Mutations in a minibinder against cell division protein ZapA

The target was cell division protein ZapA from Gammaproteobacteria.

Target sequence: MSDSSGLNIRIMDKDYRVACPADQQSSLKDSADFLNDRLDDIKNKGSIIGTERIAVMAALNLAHELLSSHVSMDSFSDVDNRMLNLQKKIDIALRDIEVA

Starting binder sequence: SRPAREARARLEATLADPGLSPEARRRALIRILISHAQSLSRAIDAGDQTEEERDESIQVLLALLLLVLMAQ

A model of the two together, with the target as the first chain:
Amino acid sequence: MSDSSGLNIRIMDKDYRVACPADQQSSLKDSADFLNDRLDDIKNKGSIIGTERIAVMAALNLAHELLSSHVSMDSFSDVDNRMLNLQKKIDIALRDIEVA
Amino acid sequence: SRPAREARARLEATLADPGLSPEARRRALIRILISHAQSLSRAIDAGDQTEEERDESIQVLLALLLLVLMAQ
Repeated sequence: MSDSSGLNIRIMDKDYRVACPADQQSSLKDSADFLNDRLDDIKNKGSIIGTERIAVMAALNLAHELLSSHVSMDSFSDVDNRMLNLQKKIDIALRDIEVA
Repeated sequence: SRPAREARARLEATLADPGLSPEARRRALIRILISHAQSLSRAIDAGDQTEEERDESIQVLLALLLLVLMAQ
């Protein structure tokens, strides 16, 4: 049977295939859109050159915001189930890149 | 690459750990994200990564970012 449950997402002009159950694809797409907005903000400020440096800055900025604000995540009580499913699918995608 | 493999191993261990509460897992993912971002930054500055090593490390970084965002 085919693997029809995958989602292609685009981040920083590169496409990534992430195996993702259909009921989680909207959340994954929203997360990718949010991440792209942050990457675009860093890119448009013009002080950082290179795709990897932009990704590093976005990661550190996001981590800092989350640790500092301790934003309420109570509304994401079902995220743990989604996270378990996505972690396996994202891990598969990462393995495909390393193996291929 | 060794940094990407280390980050992936930590990620897998964190996600598979049945003893972590949702909050603890979220914080562990953020710590892994920071550690990998710092490692990648040092590798970029050193300038000794191949294109393949860099791409692999960026992919792990993006996966961590997505997982952290979905956990929030």

All structures and effects described here are computed predictions, untested by experiment.

M70Y was predicted to make binding much weaker. Met70, in the binder's third helix, had rested against target Ser27, Leu28 and Leu86, whereas the mutant could not be placed reliably on ZapA. A rigid ring may not have fitted where the flexible methionine did.

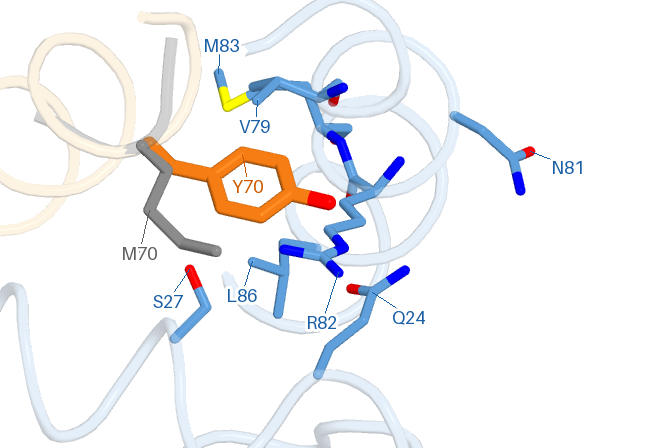
M70Y near target Ser27, Met83 and Leu86, with the old side chain in gray, the new one in orange and target residues in blue. Throughout, dashed lines are the polar contacts of just the one model drawn; the description keeps to bonds found in a majority of the models.

Our model suggested that A63E hindered recognition of the target. Ala63, also in the binder's third helix, had touched target Leu94, but glutamate found no stable partner. The binder shifted and lost other contacts, including the salt bridge from its Arg54 to target Glu52. In this arrangement, a charge beside a leucine was probably a poor match.

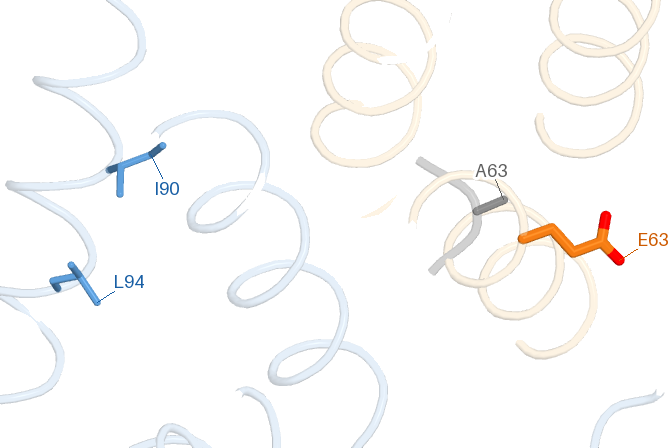
A63E beside target Ile90 and Leu94.

The L29Y mutant's predicted engagement with the target faded. Leu29, in the binder's second helix, had only grazed target Met83, and tyrosine made no lasting contact. So small a difference did not readily explain the decline.

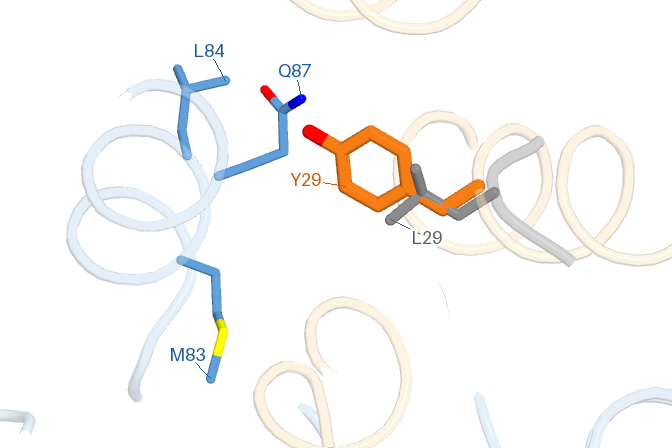
L29Y with target Met83, Leu84 and Gln87.

In this binder, Q38H+A71K did not appreciably alter modelled binding. In the second helix, His38 leaned on target Leu60, which glutamine had only brushed. In the third, Lys71 traded alanine's contact with target Met83 for a backbone hydrogen bond to target Ser27. The binder moved and its Gln72 left target Leu66, so gains and losses may have cancelled. The starting design was retained.

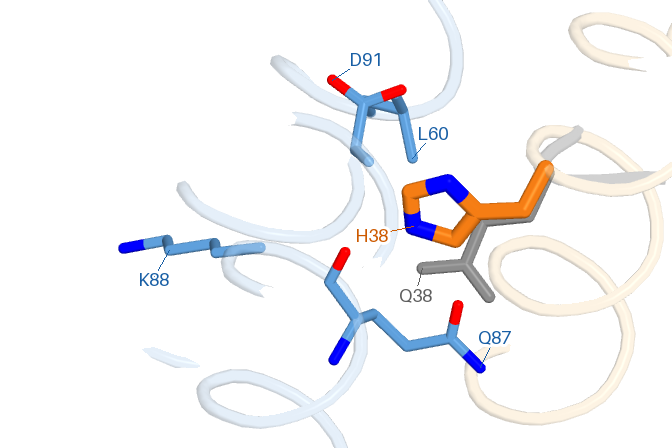
Q38H with target Leu60, Gln87 and Lys88.

Modelling L65I suggested better binding to the target, and this mutant became the best design so far. Leu65, in the binder's third helix, had contacted target Leu35, Ala59 and Leu62. Isoleucine kept Leu35 and Ala59 as the binder resettled. With no new partner at this position, the gain may have reflected a better fit of the branched side chain to this nonpolar patch.

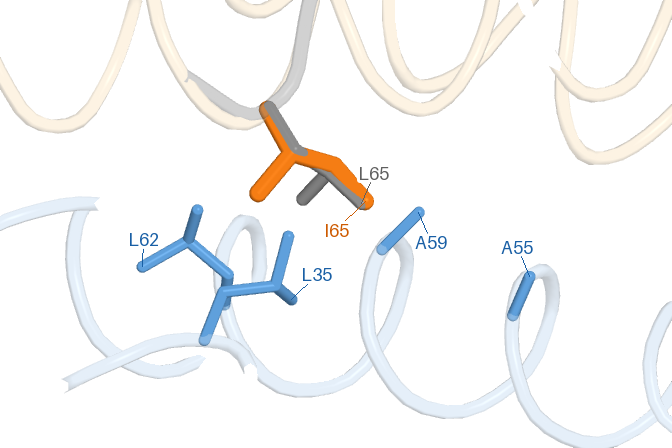
L65I among target Leu35, Ala55, Ala59 and Leu62.

Added to the L65I design, L40Y+L66I had a strongly unfavorable predicted effect on binding. In the second helix, Tyr40 kept leucine's contact with target Val56 and reached Glu52. In the third, Ile66 lay against target Ile11, Ser31, Ala32 and Leu35, without leucine's contact with Leu28. The binder also shifted, and the loss could not be assigned to either mutation alone.

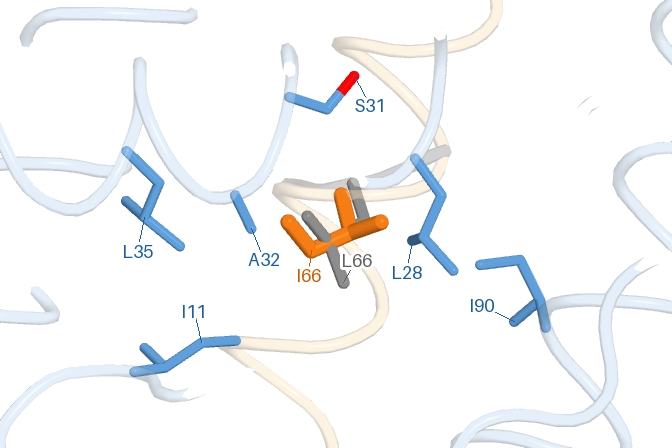
L66I with target Ile11, Leu28, Ser31, Ala32 and Leu35.

I58N+L69V made computed binding much weaker. In the binder's third helix, Ile58 had rested on target Glu52, and Leu69 on target Ser31, Phe34 and Leu62. The mutant had no dependable bound position. Both mutations removed nonpolar surface, one through polarity and the other through shortening, and either could have been responsible.

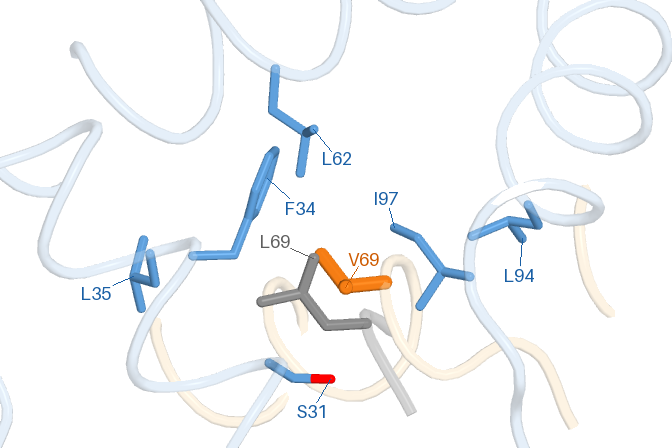
L69V near target Ser31, Phe34, Leu35 and Leu62.

Our model suggested that A37M greatly hindered recognition of the target. Ala37, in the binder's second helix, had sat against target Leu60. Methionine also reached target Ala59 and Met83, and binder Val68 met target Leu66 as the complex rearranged. Despite these added contacts, the longer side chain probably displaced a closely seated helix.

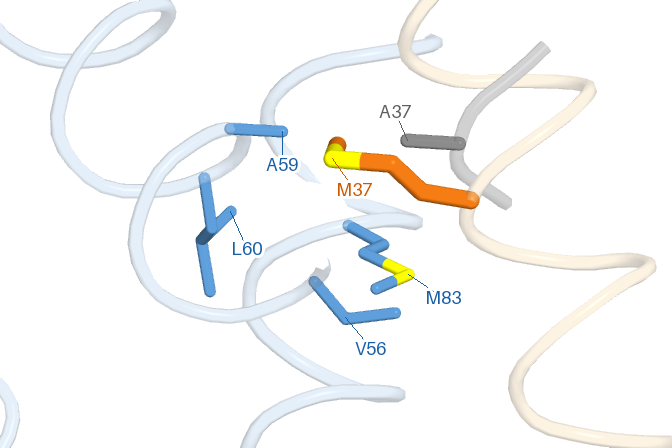
A37M with target Val56, Ala59, Leu60 and Met83.

The L40M mutant's predicted engagement with the target intensified, and the mutation was carried forward with L65I. Methionine, like leucine, lay on target Val56. The binder adjusted so that its Ile58 met target Thr51 and its Leu62 met target Met12, although the salt bridge from binder Asp45 to target Arg53 was lost. The benefit may have come from this reseating.

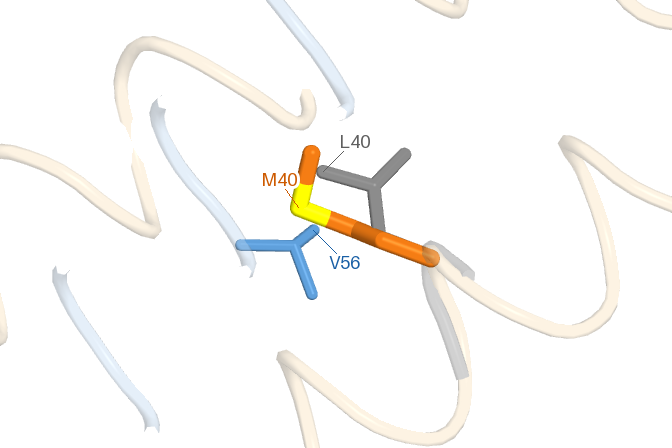
L40M beside target Val56.

In this L65I+L40M binder, Q72V sharply reduced predicted binding. The binder's terminal residue touched target Leu66 as either glutamine or valine, but the binder moved and its Leu62 lost target Met12. A longer, polar side chain may have suited the chain end better, though the contacts did not account for the size of the effect.

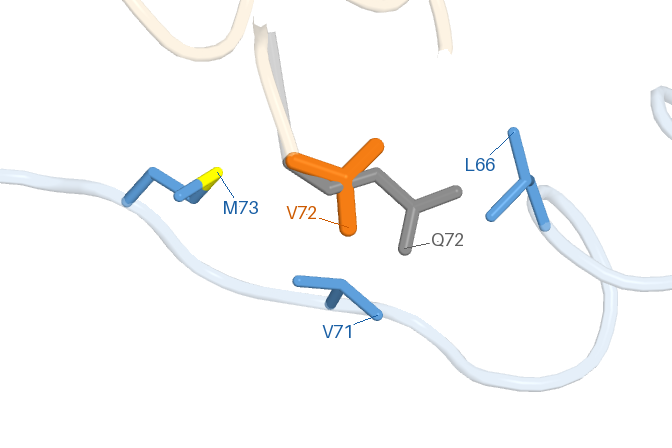
Q72V with target Leu66, Val71 and Met73.

Modelling A37M+L66Y suggested far poorer binding to the target. Binder Ala37 had contacted target Leu60, and binder Leu66 had nestled among target Ile11, Leu28, Ser31, Ala32 and Leu35. No reliable complex emerged for the mutant. Tyrosine may have crowded that pocket, but A37M had already been very costly alone, leaving the contribution of L66Y unclear.

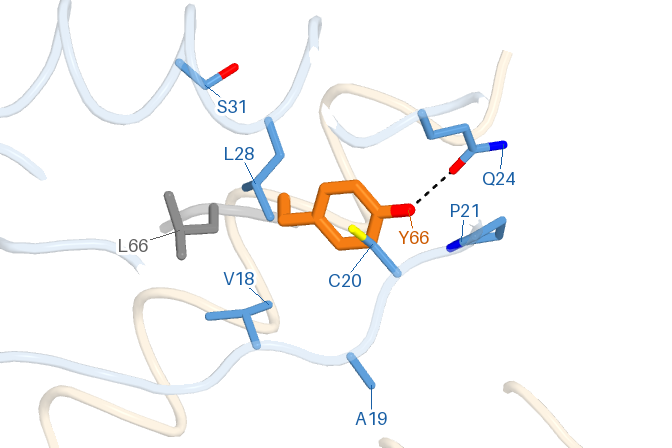
L66Y near target Val18, Gln24, Leu28 and Ser31.

The computed effect of L66S+Q72L was strongly unfavorable for binding. The mutant could not be positioned with confidence. Small, polar serine would probably have underfilled the pocket that binder Leu66 occupied. However, replacing binder Gln72, which lay on target Leu66, had also been harmful before, so neither mutation could be singled out.

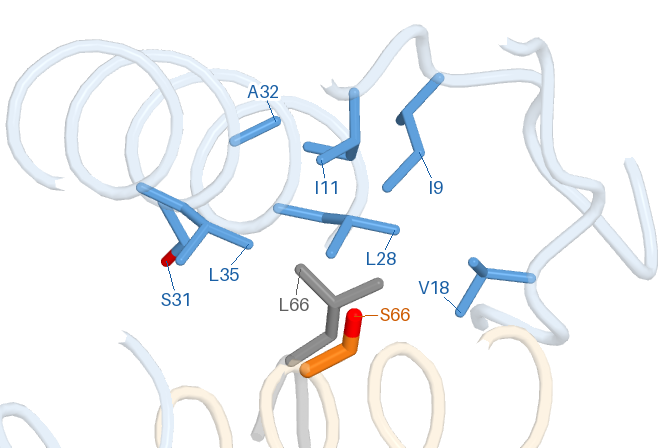
L66S among target Ile9, Ile11, Leu28, Ala32 and Leu35.

M40F made predicted binding essentially no different, and Met40 was kept. Phenylalanine held target Val56 and added Glu52, while binder Asp45 regained its salt bridge to target Arg53. In a possibly even exchange, binder Ile58 lost target Thr51 and binder Leu66 lost target Leu35. The position evidently had room for an aromatic ring.

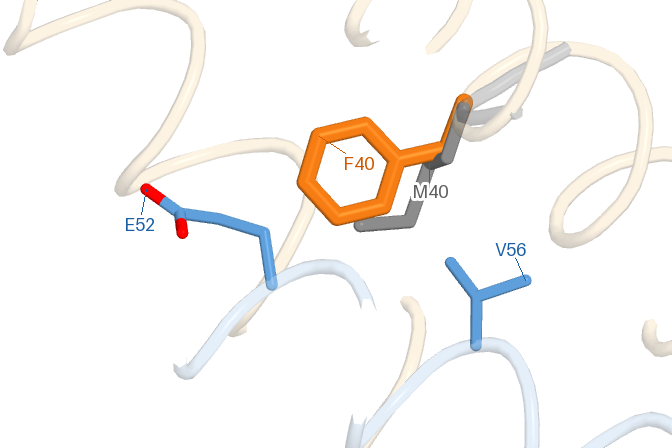
M40F beside target Glu52 and Val56.

Our model suggested that Q38W did not noticeably affect recognition of the target, and it was not carried forward. Binder Gln38, by then against target Leu86, gave way to a tryptophan spanning target Met83, Leu84 and Gln87. The accompanying shift separated binder Ala37 from target Leu60, perhaps offsetting the broader contact.

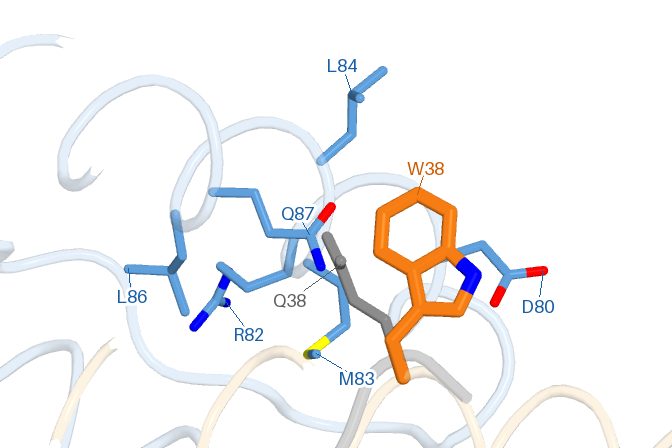
Q38W with target Met83, Leu84, Leu86 and Gln87.

The Q59E mutant's engagement with the target was predicted to remain steady, and glutamine was retained. At this position in the binder's third helix, both side chains lay against target Tyr16. Their similar shape appeared to matter more than their difference in charge.

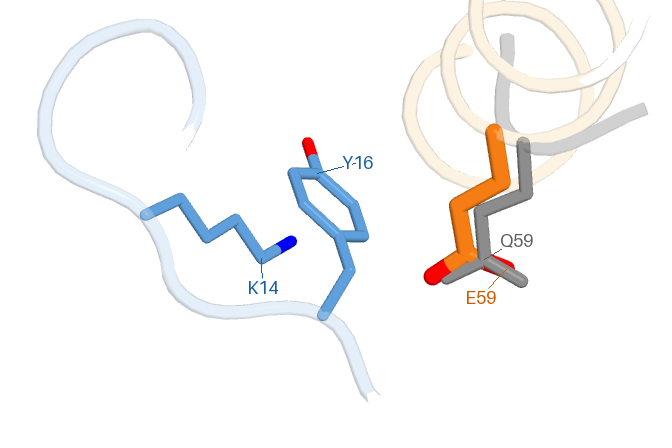
Q59E near target Lys14 and Tyr16.

In the L65I+L40M binder, M70Y greatly reduced modelled binding, as it had in the starting design. Binder Met70 had still been resting on target Ser27 and Leu28, and tyrosine again left the complex without a reliable arrangement. The repeat supported the inference that this site accommodated the bulky ring poorly.

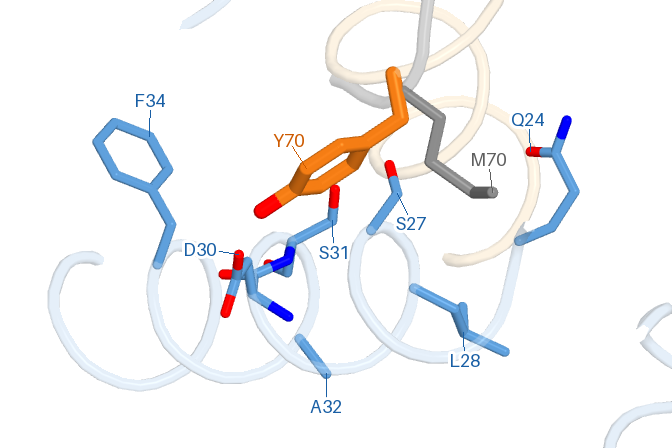
M70Y with target Gln24, Ser27, Leu28 and Ser31.

Modelling V68W suggested much poorer binding to the target. Val68, in the binder's third helix, had touched target Leu62, and tryptophan extended to target Ala63 and Leu66 as well. Binder Ile30 gained target Ala63, but binder Leu69 lost target Leu62 and binder Gln72 lost target Leu66. The large ring seemed to make its contacts at its neighbors' expense.

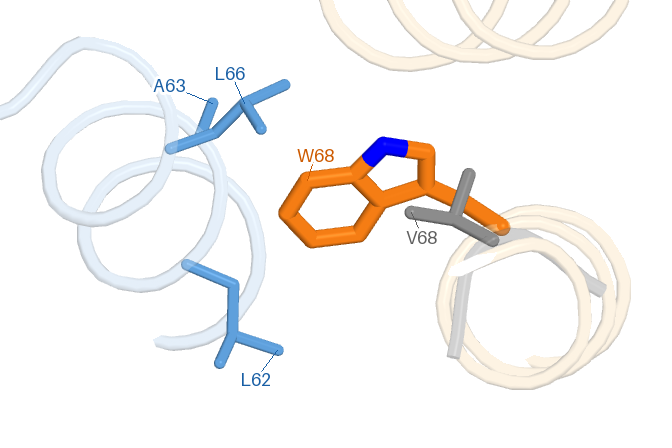
V68W beside target Leu62, Ala63 and Leu66.

The predicted effect of I58M+A63E was favorable for binding, and both mutations were kept. Binder Met58 preserved isoleucine's contacts with target Thr51 and Glu52 and also reached Ala55. As the binder shifted, its Gln59 formed a hydrogen bond to the backbone of target Arg17, and its Leu62 left target Met12. Binder position 63 had no stable partner before or after, which may explain why glutamate was now acceptable. The contacts pointed toward methionine's longer reach, but no mutant isolated it.

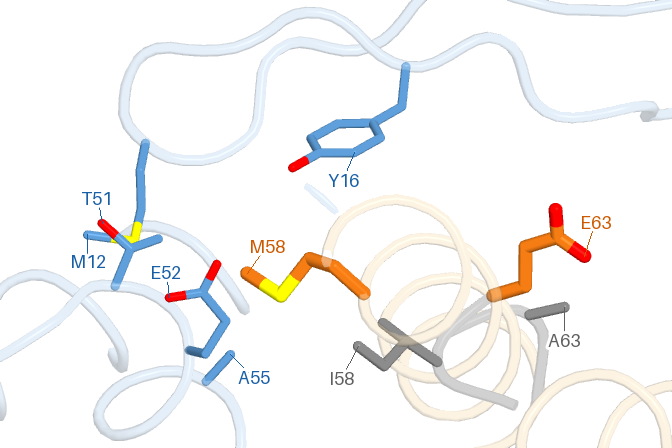
I58M+A63E with target Met12, Tyr16, Thr51, Glu52 and Ala55.

The best design overall carried L40M+I58M+A63E+L65I and was predicted to bind far better than the starting design.

Final binder sequence: SRPAREARARLEATLADPGLSPEARRRALIRILISHAQSMSRAIDAGDQTEEERDESMQVLLELILLVLMAQ

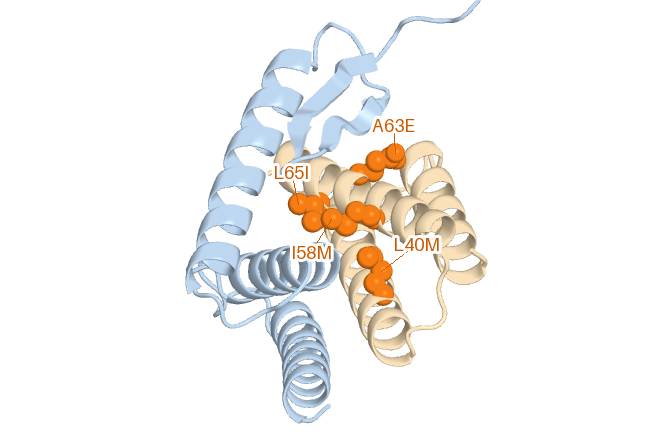
The final complex, with the target in pale blue, the binder in pale orange and side chains that differ from the start as orange spheres.

Overall, the predictions favored a largely nonpolar face on the binder's second and third helices. On the second, Ile30, Leu33, Ile34 and a small Ala37 lay along the target helix bearing Ala59, Leu60, Ala63 and Leu66, with methionine or phenylalanine at binder position 40 over target Val56. On the third, isoleucine was preferred to leucine at 65. Met58, Leu61, Leu62, Leu66, Val68, Leu69 and Met70 completed the face with non-aromatic, hydrophobic side chains, although positions 58, 66 and 69 were changed only in double mutants, and 61 and 62 not at all. Binder Asp45, Arg54 and Asp55 supplied complementary charges for target Arg53, Glu52 and Lys14, respectively.

The predictions also favored keeping glutamine at binder position 72, while 38 and 59 tolerated the replacements tried. They argued against methionine at 37, tryptophan at 68 and tyrosine at 29 or 70, against a charge at 63 when it faced target Leu94 and, less certainly, against smaller or polar residues at 58, 66 and 69. Side chains that fitted the existing surface were generally a better choice than bulkier ones that merely touched more of ZapA.